# Mutating a nanobody against a Rhizobium O-acyltransferase

A leucine sat in a loop at the heart of the site, between a phenylalanine and a glycine, with hydrophobic helix residues and a charged loop nearby. The target was a WSD1 family O-acyltransferase from Rhizobium, possibly a single domain of it, and the binder was a 112-residue nanobody. Nothing was measured experimentally; all structures and binding effects were computational predictions.

Target sequence: MDEDRFKQNLVKLLQGMILPMPVKPESVERVRAVRDILRRKYKLSRLEASFTAAALFGFLGPYYAIEVCLTSRYDDDLEAPDEQCEPVKVIKRRREQAATLVTLLEISAAEAKEVISRIRPTASNWKPSLRKPKWHGQQTVSVE

Starting nanobody: EVQLVESGGGLVQAGGSLRLSCVASGITLSNRSLAWYRQPPGNERDWVATIMVSLTLYADSVKGRFTVSRDNAKNTLYLQMNSLEPEDTATYYCWDLYKRIWGQGTLVTVSS

Here is the predicted structure of the unmutated complex.
Amino acid sequence: MDEDRFKQNLVKLLQGMILPMPVKPESVERVRAVRDILRRKYKLSRLEASFTAAALFGFLGPYYAIEVCLTSRYDDDLEAPDEQCEPVKVIKRRREQAATLVTLLEISAAEAKEVISRIRPTASNWKPSLRKPKWHGQQTVSVE
Amino acid sequence: EVQLVESGGGLVQAGGSLRLSCVASGITLSNRSLAWYRQPPGNERDWVATIMVSLTLYADSVKGRFTVSRDNAKNTLYLQMNSLEPEDTATYYCWDLYKRIWGQGTLVTVSS
């Protein structure tokens, strides 16, 4: 995606206020893993991938999700990881994360839901990956 | 305690200029993404502009007329509004994208 088109999509995101509520990422490594998966899959520049990854955590700025991990000054305004939230809140969060991907990357809602369900950006006990779980049952959580 | 306080609103004729200020307390504005939104009377809140570390974005309706800047020494975000039009009439809000905190707003009225 070219830089001007991505900037236009950032404008759409801002106008619609589509972002999920800010979540403290489990680690810098998780933020980087999410960024790198998106960069490779959608052939994004490093900056575009950083913006998109941070937005999935509810931050608008390429380095804010990492900055949140690197300082102990984060306060009571950040939401907890998926595993510490009511299921209804996680469903809403993942829906907003999918809408963020649709807006920034111009992908279908179905693809965005699938990507979010596999990556689970705001989880704390799940390694981000696009690979399907090993076959032996349904392990994926539906995005509504 | 984090607070954002907008000021500088008022009545101005079309074609005129105003500078809005947003003074922050409880946070340092340097390196933060901050935005201006506005709410016209009886309408939804609209995005106006966002300033980031290395990028500033503007709504098409204000591009070329409005400029966002910050003064780190005064911990203040500014919105310079030139060539004002009646359609710019709104309550203007400062927004911290990090803490998701709104200010109280400052009313701008542009008369024809």

Numbering ran sequentially along each chain, without an antibody scheme. Mutations were always in the binder, and each design was built on the running best, initially the starting nanobody.

## Phenylalanine in place of Met52

Met52, in CDR2, packed against the target's Phe51 and Leu60. The predicted affinity conferred by phenylalanine trailed that of the running best. The ring kept both partners and added Gly61, so the contacts did not explain the loss.

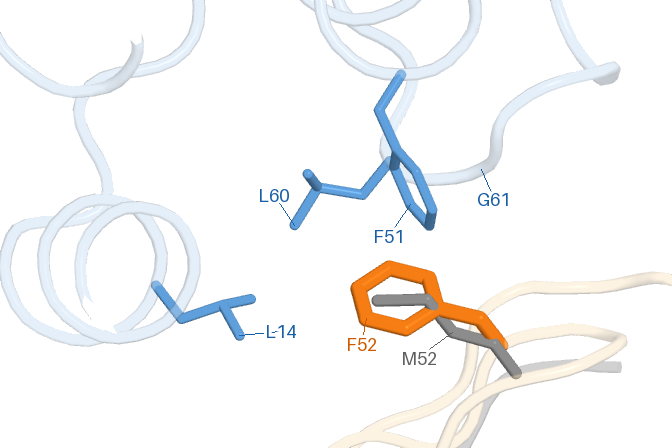
Phenylalanine (new, orange) in place of Met52 (old, gray), with target residues Leu14, Phe51, Leu60 and Gly61 in blue. In every panel, a dashed line is a polar contact in that particular model; the description keeps to bonds found in a majority of the models.

## Lysine in place of Ser33

Ser33, in CDR1, hydrogen-bonded to the backbone of the target's Leu60 and, through its own backbone, to Tyr64. Engineered into the running best, lysine greatly loosened predicted binding. No reliable complex emerged. A long, charged side chain probably could not fit where a small hydroxyl had met the target's backbone.

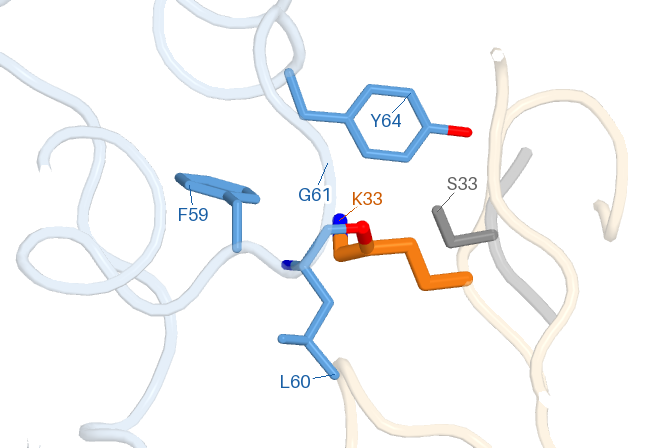
Lysine in place of Ser33, with the target's Phe59, Leu60, Gly61 and Tyr64.

## Phenylalanine in place of Leu97

Leu97, in CDR3, rested on the target's Leu60. When phenylalanine went in, predicted affinity rose, and this design became the running best. The ring reached the target's Leu14 and Leu19 as well as Leu60, presumably covering more hydrophobic surface. The binder's Tyr98 also gained contact with the target's Leu78.

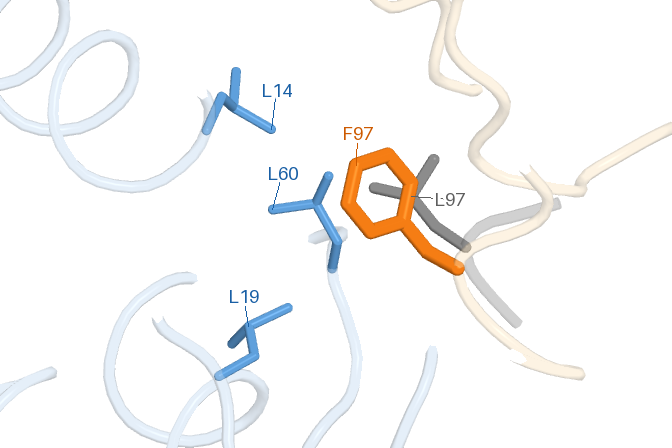
Phenylalanine in place of Leu97, with the target's Leu14, Leu19 and Leu60.

## Isoleucine in place of Leu57, lysine in place of Arg100

Leu57, in CDR2, touched the target's Leu10. Arg100, in CDR3, lay along the target's Leu19, Met21 and Pro22 and hydrogen-bonded to the backbones of Pro20 and Gly58. The predicted verdict on the pair was a loss.

Ile57 still met Leu10, but Lys100 retained only Met21. Lysine kept the charge without arginine's broad, hydrogen-bonding guanidinium group, a likely cost, though neither mutation was tried alone.

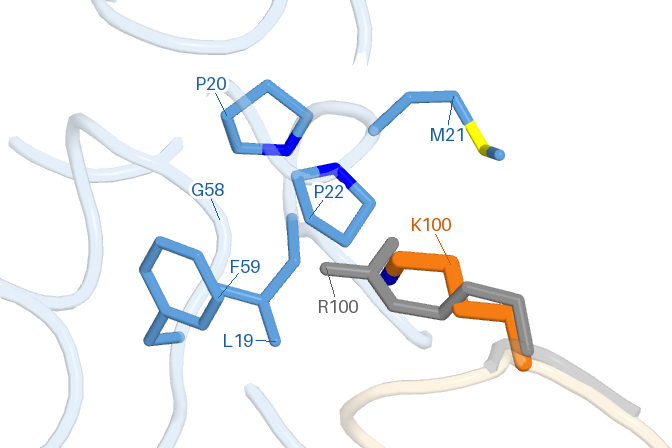
Lysine in place of Arg100, with the target's Leu19 to Pro22, Gly58 and Phe59.

## Glycine in place of Asn31, phenylalanine in place of Met52, glutamate in place of Tyr98

Asn31, in CDR1, grazed the target's Tyr64 and Glu67, and Met52 packed against Phe51 and Leu60. Tyr98, in CDR3, lay against the target's Phe59, Tyr64 and Leu78. The predicted affinity conferred by the three mutations exceeded that of the running best, and all were carried forward.

Gly31 and Phe52 kept their predecessors' contacts. Glu98 gave up Leu78 but hydrogen-bonded to Tyr64 and formed a salt bridge with the target's Arg73. These bonds may have outweighed two new like-charge approaches, Glu98 to the target's Asp75 and the binder's Arg32 to Arg73, but credit could not be assigned to one mutation.

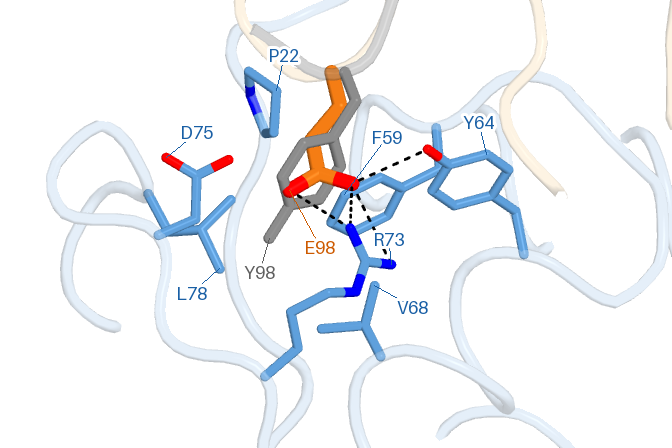
Glutamate in place of Tyr98, with target residues including Phe59, Tyr64, Arg73 and Asp75.

## Tyrosine in place of Phe52 and of Arg100

Phe52 sat on the target's Phe51 and Leu60, while Arg100 held the Leu19 to Pro22 loop and Gly58. Engineered into the running best, the two tyrosines sharply weakened predicted binding. The complex could not be modelled with confidence. Tyrosine could hardly have reproduced arginine's two backbone bonds, and a hydroxyl at position 52 may have suited its oily surroundings poorly.

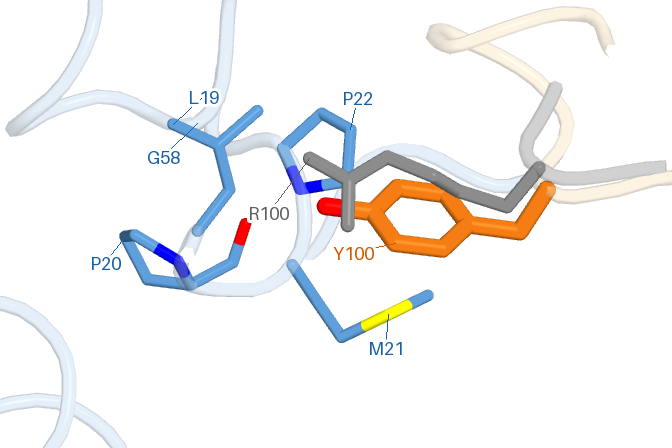
Tyrosine in place of Arg100, laid onto the earlier design's pose, with the target's Leu19 to Pro22 and Gly58.

## Glutamine in place of Arg32

Arg32, in CDR1, lay close to the target's similarly charged Arg73. When glutamine replaced it, predicted affinity fell steeply. The backbones of Gln32 and Gly31 bonded to the target's Tyr64, but the binder's Glu98 lost its bonds to Tyr64 and Arg73. Removing an apparent repulsion seemed to have rearranged the neighboring contacts.

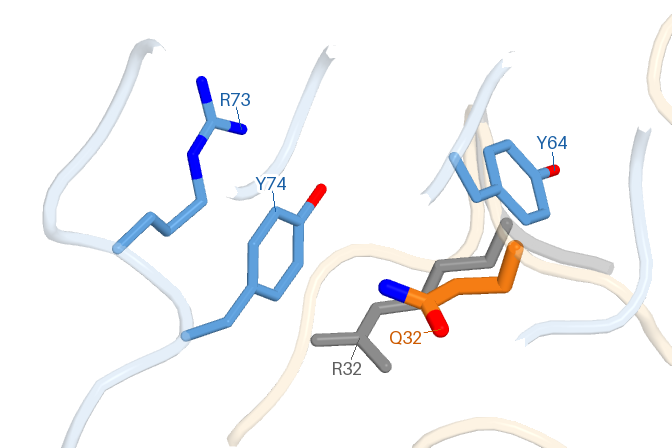
Glutamine in place of Arg32, with the target's Tyr64, Arg73 and Tyr74.

## Methionine in place of Gly31, leucine in place of Arg32, asparagine in place of Lys99

Gly31 brushed the target's Tyr64 and Glu67, and Arg32 lay near Arg73. Lys99, in CDR3, formed salt bridges with the target's Asp75 and Asp77. The predicted verdict was a large loss. No dependable binding mode was found. Neutral asparagine could not supply those salt bridges, although the CDR1 mutations may have mattered as much.

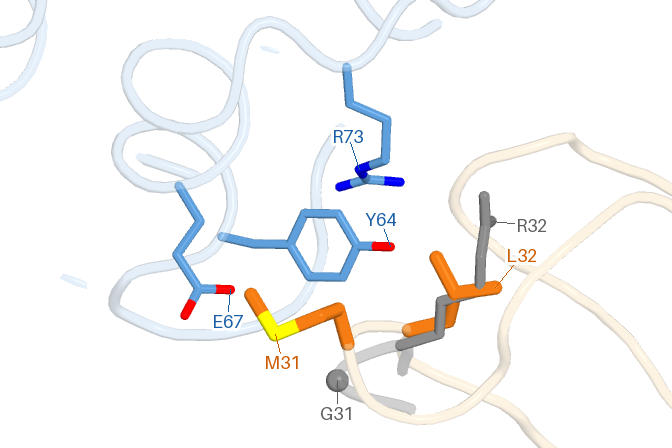
Methionine in place of Gly31 and leucine in place of Arg32, laid onto the earlier design's pose, with the target's Tyr64, Glu67 and Arg73.

## Alanine in place of Thr50, isoleucine in place of Leu55, phenylalanine in place of Leu57

In CDR2, Thr50 touched the target's Leu14, Leu55 had no consistent partner, and Leu57 touched Leu10. The predicted affinity conferred by these mutations trailed that of the running best by a wide margin.

Ile55 reached the target's Pro62 and Phe57 added Phe51, but Ala50 lost Leu14, and the binder's Glu98 lost its salt bridge. The added packing perhaps could not offset those losses.

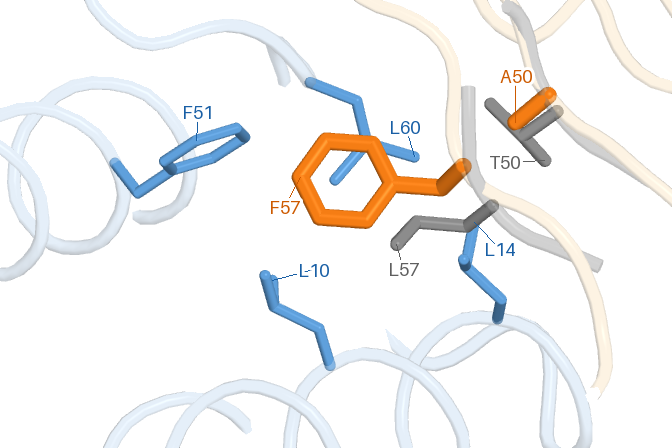
Phenylalanine in place of Leu57 and alanine in place of Thr50, with the target's Leu10, Leu14, Phe51 and Leu60.

## Leucine in place of Arg32, methionine in place of Phe52

Arg32 neighbored the target's Arg73, and Phe52 covered Phe51 and Leu60. Engineered into the running best, leucine and methionine loosened predicted binding. Met52 kept both contacts and Leu32 packed against the target's Tyr64, but the salt bridge from Glu98 to Arg73 disappeared again, which may have contributed.

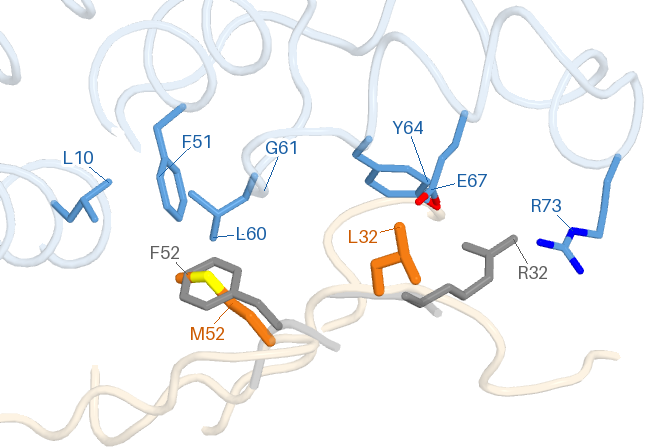
Methionine in place of Phe52 and leucine in place of Arg32, with target residues including Phe51, Leu60, Tyr64 and Arg73.

## Histidine in place of Arg32, leucine in place of Phe97

Arg32 sat near the target's Arg73, and Phe97 packed against Leu14 and Leu60. When histidine and leucine went in, predicted affinity dropped sharply. The binder's placement was too uncertain to interpret. Reversing the earlier gain at position 97 and removing Arg32 were both plausible causes.

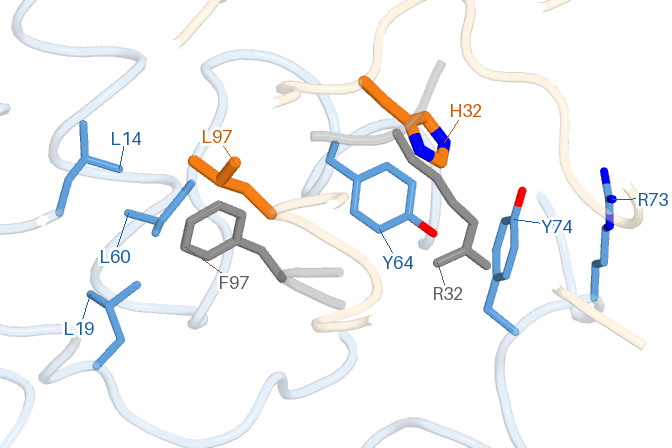
Leucine in place of Phe97 and histidine in place of Arg32, with target residues including Leu14, Leu60, Tyr64 and Arg73.

## Aspartate in place of Arg32, asparagine in place of Phe52, serine in place of Arg100

Arg32 lay by the target's Arg73, Phe52 on Phe51 and Leu60, and Arg100 across the Leu19 to Pro22 loop and Gly58. The predicted verdict was a heavy loss.

Asp32 bonded to the target's Tyr74 without pairing with Arg73. Asn52 bonded to the Leu60 backbone but left Phe51, Ser100 kept only Met21, and Glu98 lost its bonds to Tyr64 and Arg73. The new hydrogen bonds apparently did not repay so much lost contact.

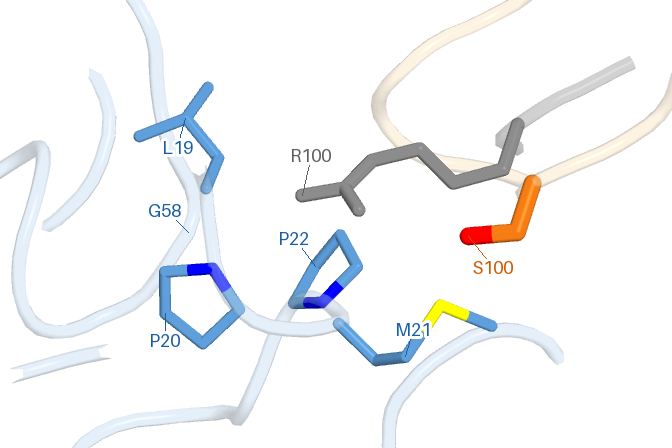
Serine in place of Arg100, with the target's Leu19 to Pro22 and Gly58.

## Isoleucine in place of Thr50, asparagine in place of Phe97

Thr50 touched the target's Leu14, and Phe97 touched Leu14 and Leu60. The predicted affinity conferred by isoleucine and asparagine exceeded that of the running best, and both were kept.

Ile50 spanned Leu14 and Leu60. Asn97 packed against the target's Phe59 and Leu60 and hydrogen-bonded to the Leu60 backbone, while the binder's Trp95 also reached Leu60. Isoleucine may have taken over the ring's hydrophobic role as asparagine added a bond, but their effects were not separated.

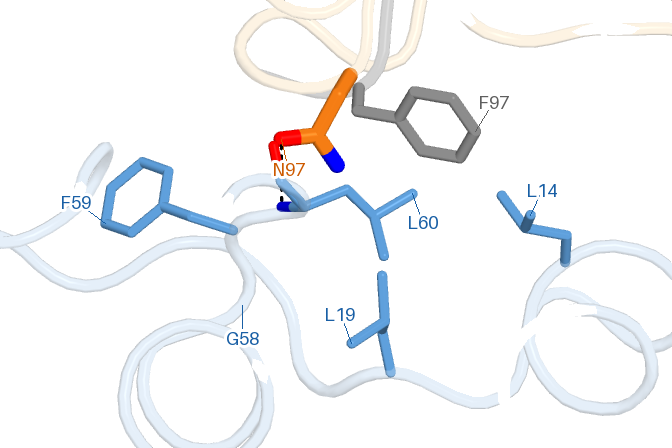
Asparagine in place of Phe97, with the target's Leu14, Leu19, Gly58, Phe59 and Leu60.

## Proline in place of Leu55

Leu55 now leaned on the target's Phe51. Engineered into the running best, proline roughly preserved predicted binding, and it was not adopted. Pro55 made no lasting contact, and the binder's Lys99 lost its salt bridge to the target's Asp75 while Glu98 shed its unfavorable approach to the same residue. Leucine's packing here seemed dispensable.

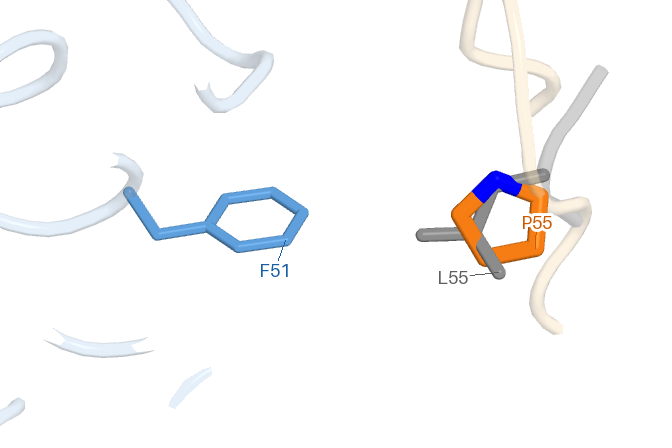
Proline in place of Leu55, with the target's Phe51.

## Tyrosine in place of Arg32

Arg32 remained close to the target's Arg73. When tyrosine replaced it, predicted affinity fell a long way. Tyr32 packed against the target's Tyr64, Glu67 and Tyr74, but the binder's Ser33, Trp95 and Asn97 lost packing on Tyr64, Leu60 and Phe59, respectively. As with glutamine, new local contacts came with losses elsewhere, suggesting that arginine helped position the binder.

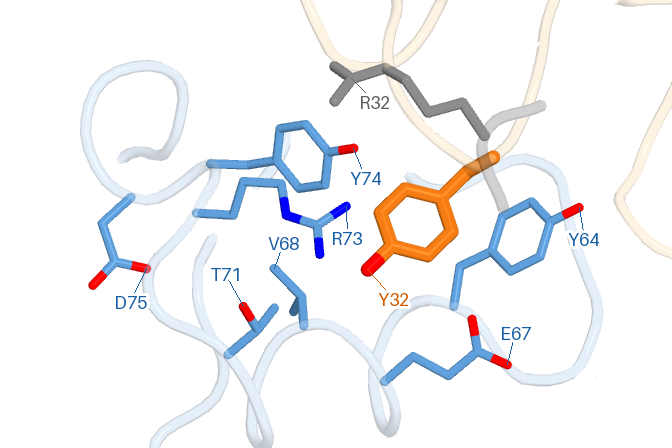
Tyrosine in place of Arg32, with target residues including Tyr64, Glu67, Arg73 and Tyr74.

## Asparagine in place of Phe52, valine in place of Leu55

Phe52 packed against the target's Phe51, Leu60 and Gly61, and Leu55 against Phe51. The predicted verdict was a large loss. Asn52 bonded to the Leu60 backbone, but the binder's Ser33 lost its own bond there, and Val55 only skimmed the surface. Since proline had been tolerated at position 55, losing the hydrophobic side chain at 52 was the likelier cause.

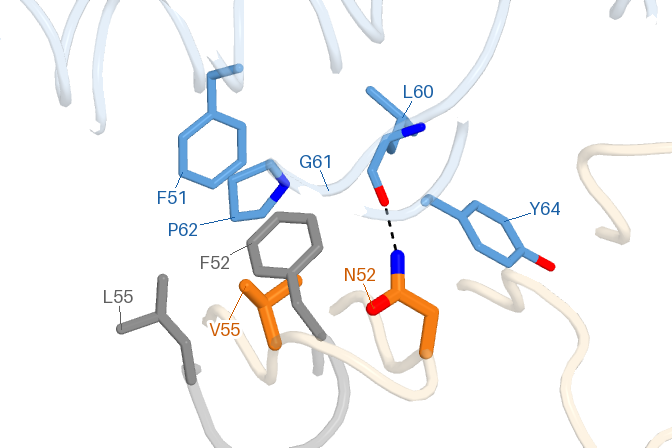
Asparagine in place of Phe52 and valine in place of Leu55, with target residues including Phe51, Leu60 and Gly61.

## Phenylalanine in place of Leu55, aspartate in place of Asn97

Leu55 touched the target's Phe51, while Asn97 packed against Phe59 and Leu60 and bonded to the Leu60 backbone. The predicted affinity conferred by the pair fell far short of the running best. No trustworthy structure resulted. Aspartate would have brought a charge into hydrophobic surroundings and removed a hydrogen-bond donor, though the ring at 55 could also have interfered.

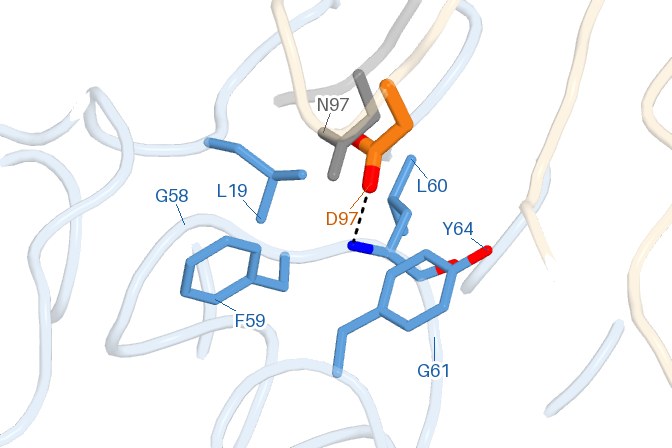
Aspartate in place of Asn97, with target residues including Phe59, Leu60 and Gly61.

## Arginine in place of Ser33, valine in place of Leu57, threonine in place of Asn97

Ser33 and Asn97 both bonded to the backbone of the target's Leu60, and Leu57 packed against Lys7 and Leu10. Engineered into the running best, these mutations greatly loosened predicted binding. The binder found no well-defined position. Arginine at 33 recalled the earlier lysine and may likewise have been too large, but the other mutations could have contributed.

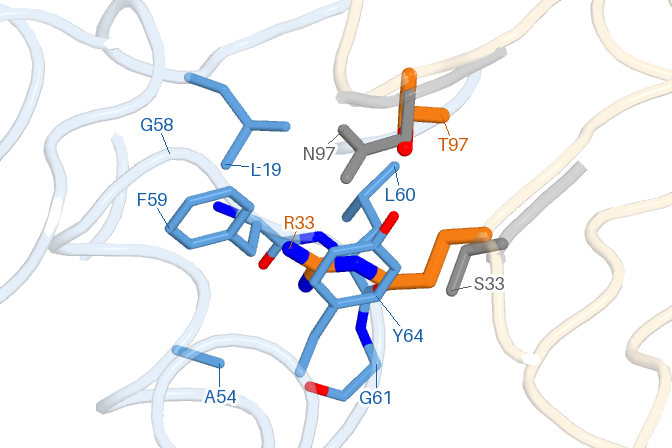
Arginine in place of Ser33 and threonine in place of Asn97, laid onto the earlier design's pose, with target residues including Phe59, Leu60 and Tyr64.

## The overall best design

The best design differed from the start by Gly31, Ile50, Phe52, Asn97 and Glu98. Its predicted binding was far better, and its interface was modelled with confidence.

Final nanobody: EVQLVESGGGLVQAGGSLRLSCVASGITLSGRSLAWYRQPPGNERDWVAIIFVSLTLYADSVKGRFTVSRDNAKNTLYLQMNSLEPEDTATYYCWDNEKRIWGQGTLVTVSS

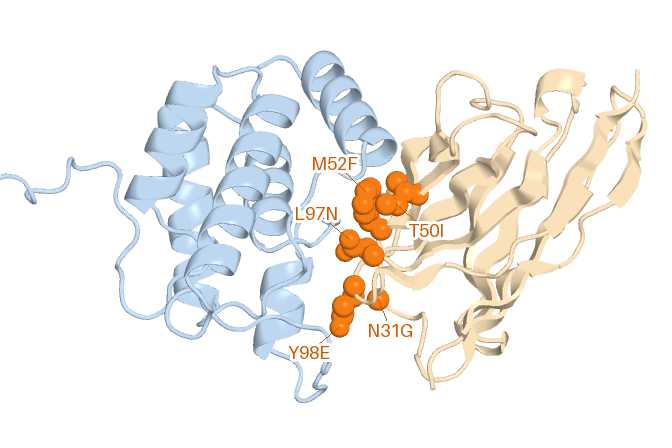
The final complex, with the target in pale blue, the binder in pale orange and side chains that differ from the start as orange spheres.

## What the predictions favored

The predictions favored surrounding the target's Leu60 with hydrophobic side chains, the binder's Ile50, Phe52 and Trp95, while small, neutral Ser33 and Asn97 hydrogen-bonded to its backbone. Position 52 suited methionine or phenylalanine, and at 97 phenylalanine beat leucine before asparagine arrived together with Ile50. Framework residues Tyr37, Trp47 and Trp102, never varied, covered the target's Val11, Leu14 and Met17.

In CDR3, the favored arrangement had glutamate at 98 facing the target's Arg73 and Tyr64, lysine at 99 facing Asp75 and Asp77, and arginine at 100 bridging the Pro20 and Gly58 backbones. Position 55 tolerated losing its contact.

The predictions argued against long, basic side chains at 33, polar ones at 52, and replacing Arg100, although much of that evidence came from combined mutations. They also disfavored every replacement tried for Arg32, despite its like-charged neighbor on the target.